# A nanobody against the FecR C-terminal domain-containing protein of Williamwhitmania taraxaci

This site asks a binder to cover hydrophobic surface while also accommodating polar groups, which are costly to bury without a partner. Its strands and helices present aromatic and aliphatic side chains alongside charges of both signs. The target is a FecR C-terminal domain-containing protein from Williamwhitmania taraxaci, possibly just one domain of it. All structures and binding effects here are computed, not measured, and may be mistaken.

Target sequence: MPNGSKVSFFYREAPLYEVFQEIERQYNVRIQSMGISNRTYTGFFRKGNLKETLDLVCQPMSLTYSIQGRMVTIK

Starting nanobody: DVQLVESGGGLVQPGGSLRLSCAASESIASIAVLAWYRQGPGEQRELVAVIFSDGDTGYADSVKGRFTISRDNAKNMVYLLMSNLRPEDTAVYYCNRYYGGPWGQGTQVTVSS

The predicted pose of the binder on its target:
């Protein structure tokens, strides 16, 4: 296992659309959301797996998500 | 819910060091992400550092290279080693689960010349 090569993403009051775009890039998925993309996020995630990343973003913001194939719905 | 009690704060000169401690009321071994937060005067609480159960860590840019988070699962402790402290680090520091949980009273860190 490579040491010291993990990528971490830290956000301070960043709009959710910026966070979602990074998740889309990192995991090659598409995120659909309704009316929340301008809410701000402060938190961390690391590149690991999609579920861990979504938990780290969504739970602090009281959002839920579902994954179907390469589509993620956040509400 | 696990209770997390912060300690180790105090008054320190700029450039100084402190180690904060966070004692858990029950096992932290299964808690996926633990975190230190801080809240300065008139400010919102902000995330400072996180530690995953596998030992991986993350830091806010403002503290990167100066602060080190660690956890001791056997003692049910989380630590924050703060070095090269600056006046802007003055805040009440809180330990909590990254995914939420009740807040403790925190521990005051004051960096003043």
């Amino acid at each position: 296992m490579p040491n010291g090569s993990k990528v971490s993403f830290f956000y301070r009051e960043a709009p959710l659309y910026e966070v979602f775009q990074e998740i889309e890039r990192q995991y090659n998925v598409r995120i659909q959301s309704m009316g929340i993309s301008n809410r701000t996020y402060t938190g961390f995630f690391r590149k690991g797996n999609l579920k861990e990343t979504l938990d780290l973003v969504c739970q602090p913001m009281s959002l839920t998500y579902s994954i179907q194939g390469r589509m993620v719905t956040i509400k | 819910d696990v209770q997390l009690v912060e300690s180790g704060g105090g008054l320190v000169q700029p450039g100084g060091s402190l180690r904060l401690s966070c004692a858990a009321s029950e096992s932290i071994a299964s808690i996926a992400v633990l975190a230190w937060y801080r809240q300065g005067p008139g400010e919102q609480r902000e995330l400072v550092a996180v530690i995953f159960s596998d030992g991986d860590t993350g830091y806010a840019d403002s503290v990167k290279g100066r602060f080190t988070i660690s956890r001791d699962n056997a003692k049910n402790m989380v630590y924050l080693l703060m070095s090269n402290l600056r006046p802007e680090d003055t805040a009440v520091y809180y330990c909590n689960r990254y995914y939420g949980g009740p807040w403790g009273q925190g521990t005051q860190v004051t960096v003043s010349s």

Residues are numbered sequentially along each chain, not by an antibody scheme. Mutations are always in the binder, and each candidate is compared with its parent, the best design up to that point.

## Asp54→Lys, Tyr98→Leu and Tyr99→Thr

In CDR2, Asp54 forms a salt bridge with target Arg46. In CDR3, Tyr98 hydrogen-bonds to target Tyr41 and the backbone of Phe44 and Leu56, and lies against Gly43, Leu56 and Pro60. Binder Tyr99 rests on target Asp55, Leu56 and Gln59.

The candidate ranks worse and has no reliable pose. Lysine beside an arginine may be repulsive, and leucine cannot make tyrosine's side-chain hydrogen bonds, but the three effects cannot be separated.

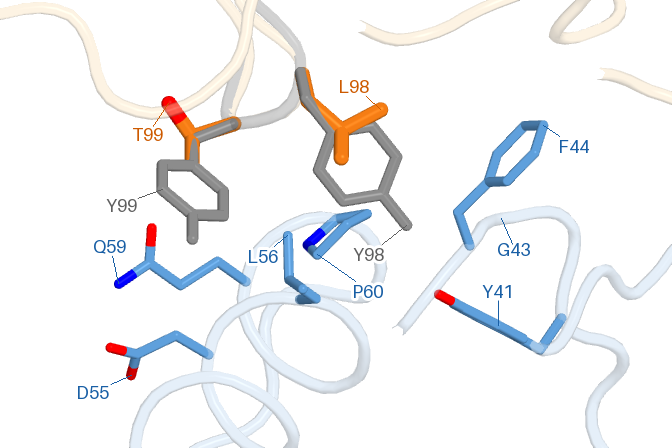
Tyr98→Leu and Tyr99→Thr are laid onto the parent's pose near target Tyr41, Phe44, Leu56 and Pro60, with old side chains gray, new ones orange and target residues blue. Throughout, dashed lines are the polar contacts of just the one model drawn; some don't hold up in repeat predictions, and the text doesn't count them.

## Tyr59→Trp

Tyr59 of CDR2 only grazes target Phe10. With tryptophan there, the ranking is essentially unchanged and the parent stays. The new ring finds no lasting contact, while gains and losses elsewhere seem to cancel, suggesting a peripheral position.

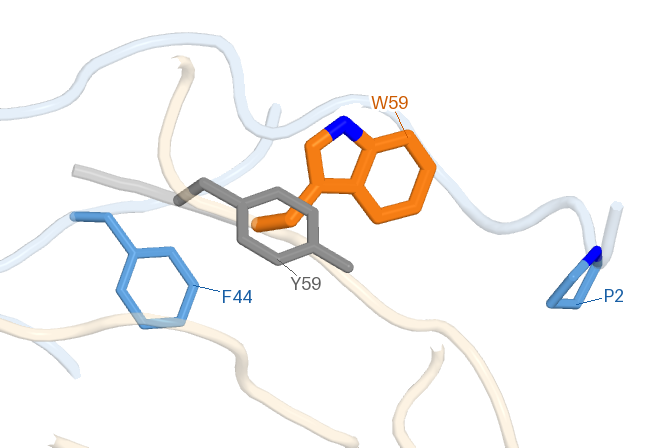
Tyr59→Trp is shown with target Pro2 and Phe44.

## Phe52→Trp

Phe52 of CDR2 lies against target Arg46 and Leu56. The calculation disfavors tryptophan and cannot place the candidate with confidence. The larger ring may need more room than this spot offers.

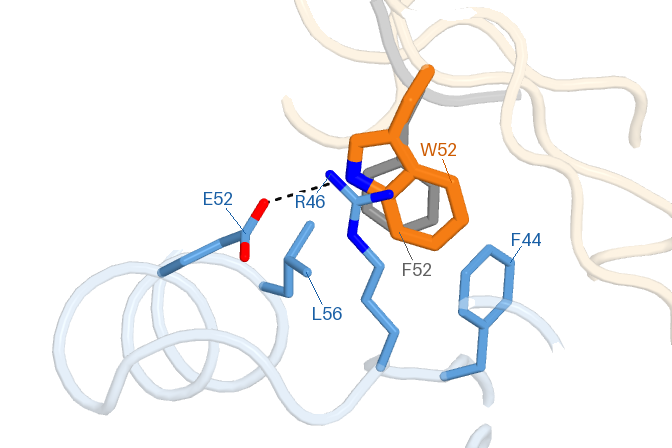
Phe52→Trp is shown among target Phe44, Arg46, Glu52 and Leu56.

## Val50→Asn

Val50, also in CDR2, meets the ring of target Phe44. The asparagine candidate ranks worse, with its pose unresolved. An amide probably pays to shed water here and finds no good hydrogen-bond partner on the phenyl ring.

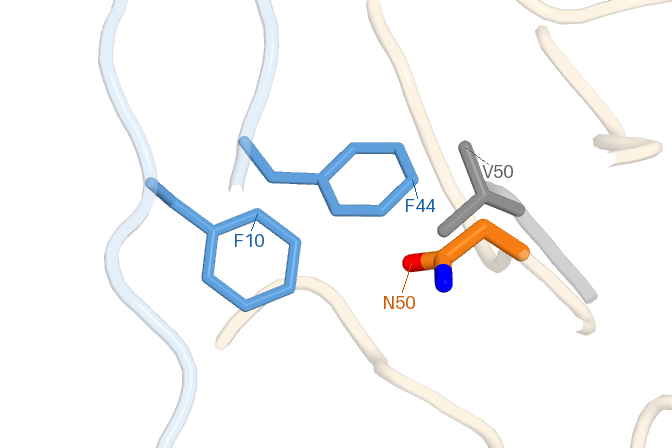
Val50→Asn is shown beside target Phe10 and Phe44.

## Ala32→Tyr

Ala32 of CDR1 has no persistent contact with the target. With tyrosine the modelled interaction gets stronger, and this candidate becomes the parent.

Tyr32 leans on target Glu52 and hydrogen-bonds to it. Binder Val33 now reaches target Phe44, and framework Glu43 gains a salt bridge to target Arg12, while binder Asp56 loses one to target Lys6. The benefit could come from this wider adjustment rather than from the tyrosine's own contacts.

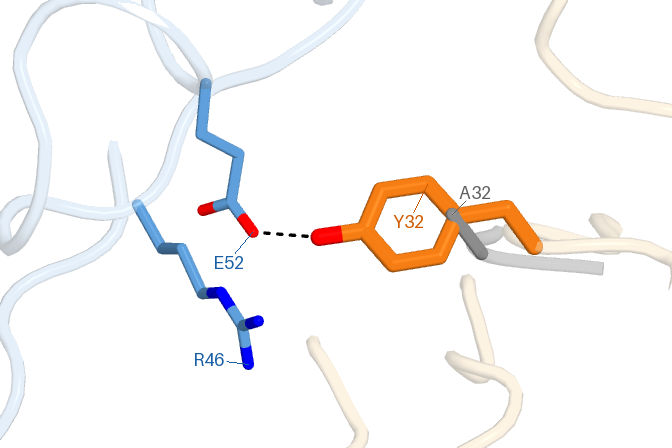
Ala32→Tyr is shown with target Arg46 and Glu52.

## Tyr98→Trp

In this parent, Tyr98 sits against target Gly43, Phe44, Leu56 and Pro60, with hydrogen bonds to Tyr41 and the backbone of Phe44 and Leu56. Tryptophan ranks worse.

The indole keeps much of the packing and the bond to the target's Leu56 backbone, but loses those to Tyr41 and the Phe44 backbone. Extra ring surface apparently cannot replace well-placed polar contacts.

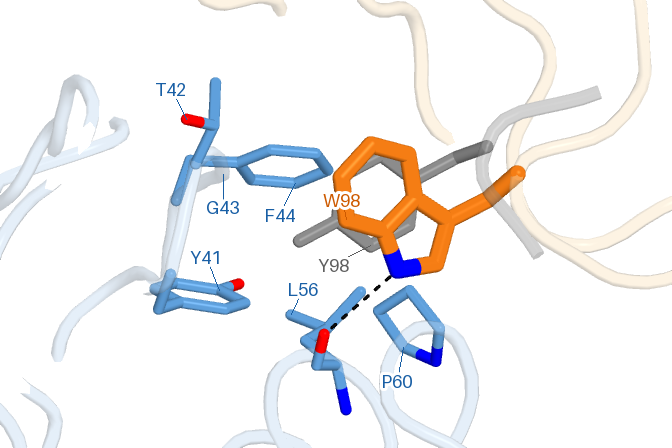
Tyr98→Trp is shown among target Tyr41, Gly43, Phe44, Leu56 and Pro60.

## Tyr32→Pro, Tyr98→Phe and Tyr99→Arg

Tyr32 engages target Glu52, Tyr98 bridges target Tyr41, Phe44 and Leu56, and Tyr99 covers target Asp55, Leu56, Gln59 and Pro60. The combination is strongly disfavored by the calculation and yields no dependable pose. Losing the hydroxyl at binder position 98 is a plausible cause, though proline in CDR1 or the added charge could also contribute.

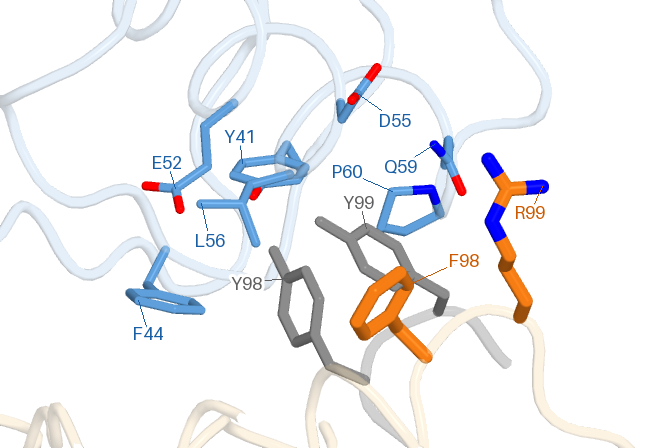
Tyr98→Phe and Tyr99→Arg are overlaid on the parent's pose near target Tyr41, Phe44, Asp55, Leu56 and Gln59.

## Tyr98→Ile

This mutation alone replaces the ring that spans target Gly43, Phe44, Leu56 and Pro60 and bonds to Tyr41. The candidate ranks far worse, and its placement is uncertain. Isoleucine has neither tyrosine's reach nor its hydroxyl, so hydrophobicity by itself seems insufficient.

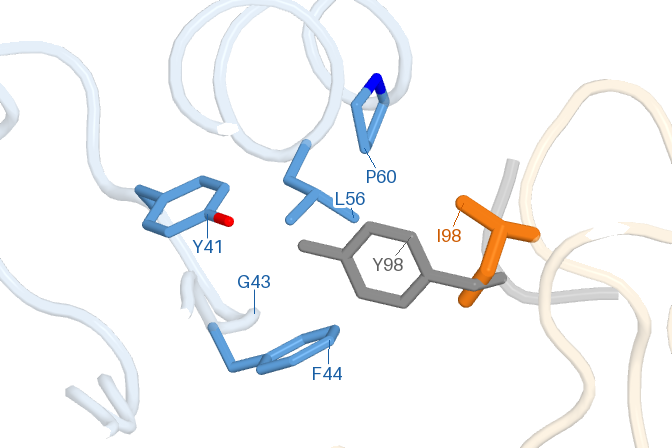
Tyr98→Ile is overlaid on the parent's pose among target Tyr41, Gly43, Phe44, Leu56 and Pro60.

## Gly58→Gln, Tyr98→Phe and Tyr99→Trp

Gly58 of CDR2 just brushes target Phe10. Tyr98 holds its hydrogen bonds to target Tyr41, Phe44 and Leu56, while Tyr99 rests on the helical surface around target Gln59.

The modelled interaction gets much weaker, and no trustworthy pose emerges. The hydroxyl at binder position 98 is again missing, but added bulk at the other two positions is also a possible cause.

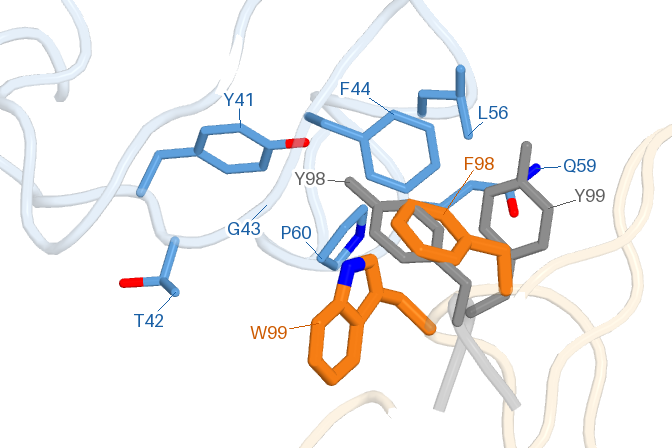
Tyr98→Phe and Tyr99→Trp are shown with target Tyr41, Phe44, Leu56, Gln59 and Pro60.

## Tyr32→Ser

Tyr32 supplies packing and a hydrogen bond to target Glu52. Serine ranks about level with it, so the parent keeps tyrosine.

Ser32 has no steady partner, and the links from binder Val33 to target Phe44 and from binder Glu43 to target Arg12 disappear. These contacts therefore look dispensable, leaving tyrosine's advantage over alanine unexplained.

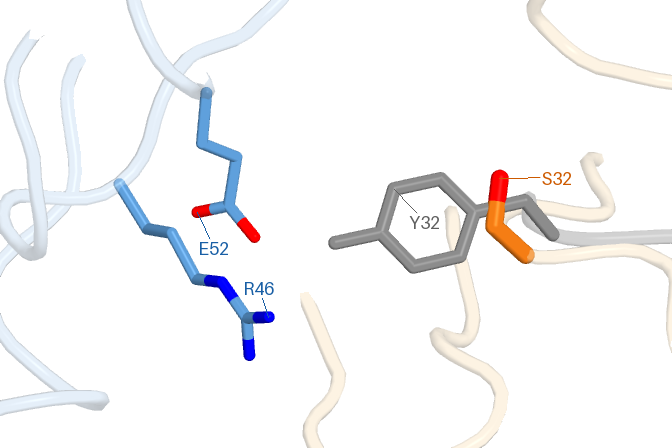
Tyr32→Ser is shown with target Arg46 and Glu52.

## Phe52→Val

Phe52 now touches target Phe44 and Arg46. The calculation favors valine, which is carried forward into the new parent.

Val52 retains only the contact with target Arg46, so additional contacts do not account for the gain. Since tryptophan is disfavored here, a compact side chain may simply let CDR2 settle more comfortably.

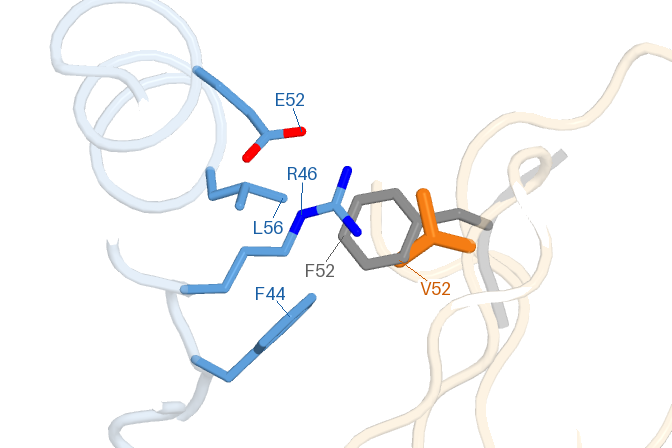
Phe52→Val is shown among target Phe44, Arg46, Glu52 and Leu56.

## Asp56→Thr

Asp56 of CDR2 makes a salt bridge with target Arg46. Threonine in its place ranks far worse.

Thr56 still touches the arginine and hydrogen-bonds to it, but framework Gln44 and Leu47 lose contact with target Glu13 and Phe44, respectively. A neutral hydrogen bond seems a poor substitute for the charge pair.

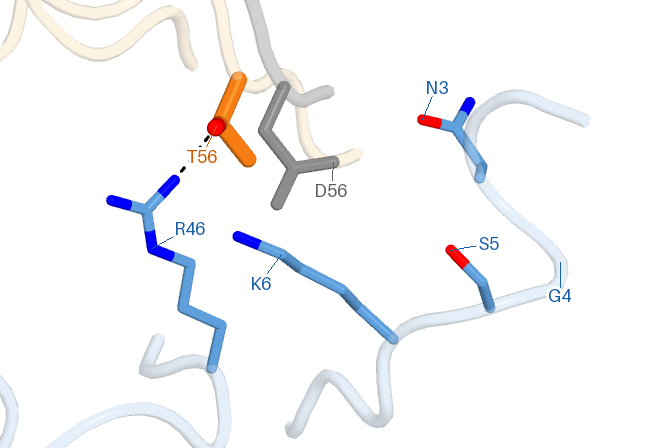
Asp56→Thr is shown with target Arg46, Lys6 and Ser5.

## Asp56→Asn, Thr57→Leu and Tyr98→Trp

Asp56 pairs with target Arg46, its neighbor Thr57 has no stable contact, and Tyr98 bonds to target Tyr41, Phe44 and Leu56. Together the mutations are heavily disfavored, leaving the pose undefined. The candidate combines a lost charge with a tryptophan already disfavored alone, and both may contribute. The effect of binder Leu57 is unknown.

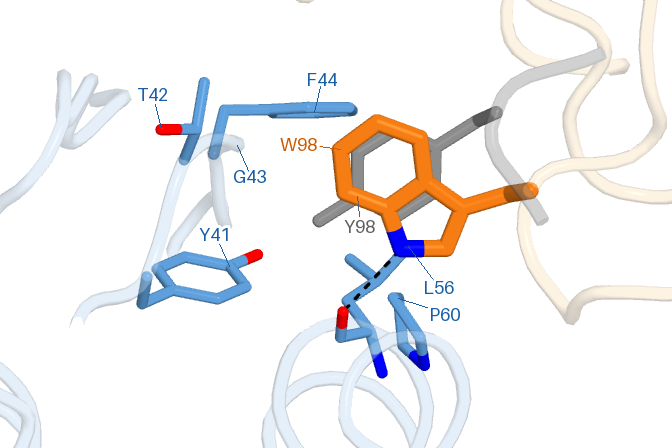
Tyr98→Trp is shown with target Tyr41, Gly43, Phe44, Leu56 and Pro60.

## Gly101→Asp

Gly101 of CDR3 makes no sustained contact with the target. Aspartate leaves the ranking about where it was and is not adopted. Some contacts shift elsewhere, but Asp101 itself finds no partner, probably remaining exposed to solvent.

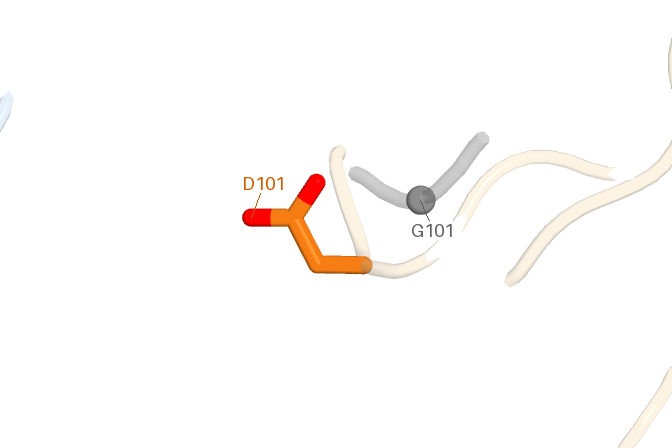
Gly101→Asp is shown with no target residue near enough to draw.

## Val50→Met

Val50 nestles against both Phe10 and Phe44 of the target in this parent. With methionine, the modelled interaction becomes far weaker and no convincing pose is found. Taken with asparagine, this suggests a snug site needing a side chain that is both short and nonpolar.

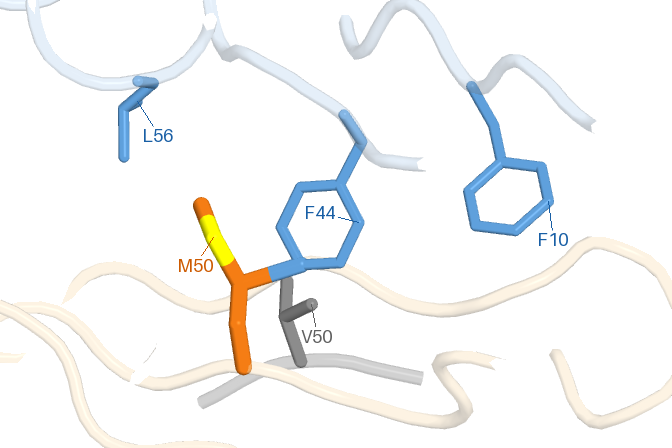
Val50→Met is shown with target Phe10, Phe44 and Leu56.

## Tyr98→His

Tyr98 packs between the target's strand and helix, bonding to target Tyr41 and the backbone of Phe44 and Leu56. Histidine ranks worse.

His98 preserves the packing and the bonds to target Tyr41 and Leu56. Like tryptophan, however, it misses the target's Phe44 backbone, and binder Tyr99 loses contact with target Leu56. Tyrosine's length and hydroxyl position probably suit the full network best.

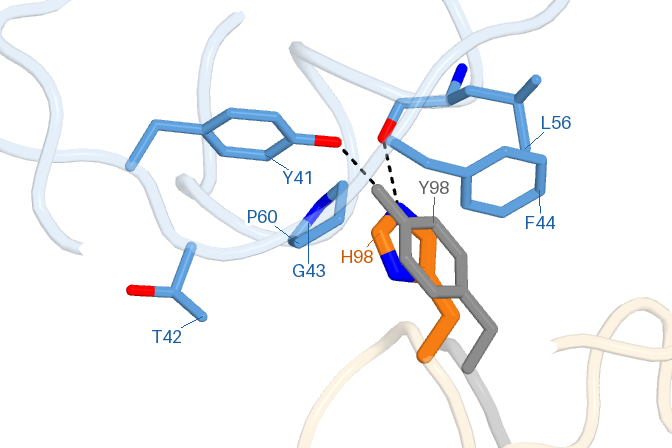
Tyr98→His is shown among target Tyr41, Gly43, Phe44, Leu56 and Pro60.

## Asp54→Leu

Asp54 shares target Arg46 with binder Asp56, each forming a salt bridge. The calculation strongly disfavors leucine and gives no reliable pose. Asp56 is still present, so one carboxylate appears insufficient at this arginine.

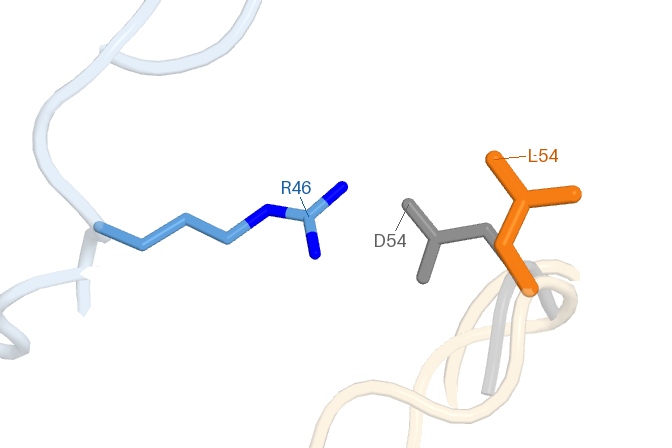
Asp54→Leu is laid onto the parent's pose beside target Arg46.

## Ser53→Ile, Tyr99→Thr and Gly100→Pro

Neither Ser53 in CDR2 nor Gly100 in CDR3 has a steady contact, while Tyr99 covers target Asp55, Leu56, Gln59 and Pro60. This candidate ranks better and replaces the parent.

Ile53 has no lasting target contact and Thr99 only skims target Gln59 and Pro60, but binder Pro100 settles against target Pro60. Binder Tyr98 adds a hydrogen bond from its backbone to target Gln59, and binder Val52 reaches target Phe44. Proline may stiffen CDR3 in a useful shape, although no mutation can be credited individually. Threonine at 99, also present in the first candidate, is evidently tolerated in this setting.

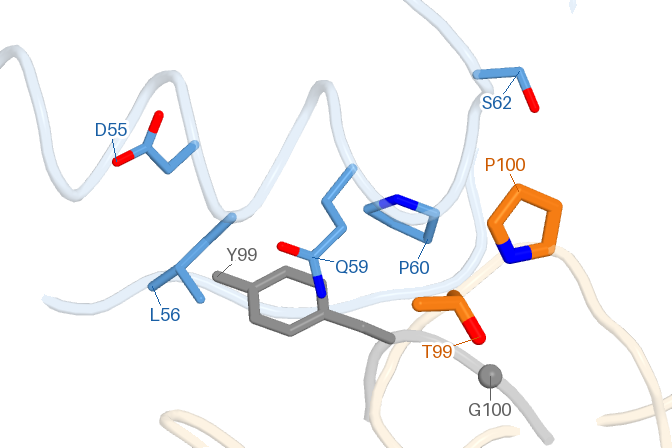
Tyr99→Thr and Gly100→Pro are shown with target Asp55, Leu56, Gln59, Pro60 and Ser62.

## Ala32→Tyr, Phe52→Val, Ser53→Ile, Tyr99→Thr and Gly100→Pro together

The best design carries these five mutations. It ranks far better than the starting nanobody, and its interface is predicted with confidence.

Final nanobody: DVQLVESGGGLVQPGGSLRLSCAASESIASIYVLAWYRQGPGEQRELVAVIVIDGDTGYADSVKGRFTISRDNAKNMVYLLMSNLRPEDTAVYYCNRYTPGPWGQGTQVTVSS

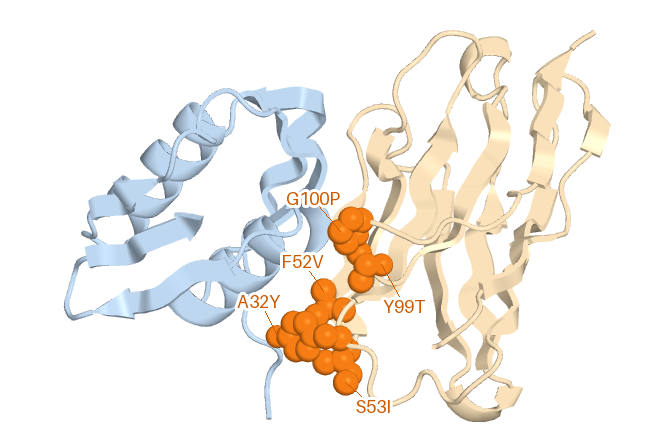
The whole final complex shows the target in pale blue and the binder in pale orange, with side chains that differ from the start as orange spheres.

## What the target wants from a binder

The predictions favor tyrosine at binder position 98, where it packs against target Gly43, Phe44, Leu56 and Pro60 and hydrogen-bonds to Tyr41 and the backbone. Every candidate that replaces it ranks worse. They also favor aspartates at both binder positions 54 and 56, facing target Arg46.

Compact nonpolar side chains are preferred over the target's aromatic patch: binder Val50 against Phe10 and Phe44, and binder Val52 against Phe44 and Arg46. Framework Leu47 and Ala60 extend this cover, and framework Glu43 and Glu46 pair with target Arg12, though none of these is tested by mutation.

Binder Ile53, Thr99 and Pro100 are favored as a set. Position 32 accepts tyrosine or serine about equally, and the changes tried at 59 and 101 make little difference. The calculation argues against polarity or extra length at binder position 50, large rings at 52, loss of negative charge at 54 or 56, and disturbing Tyr98's hydrogen bonds.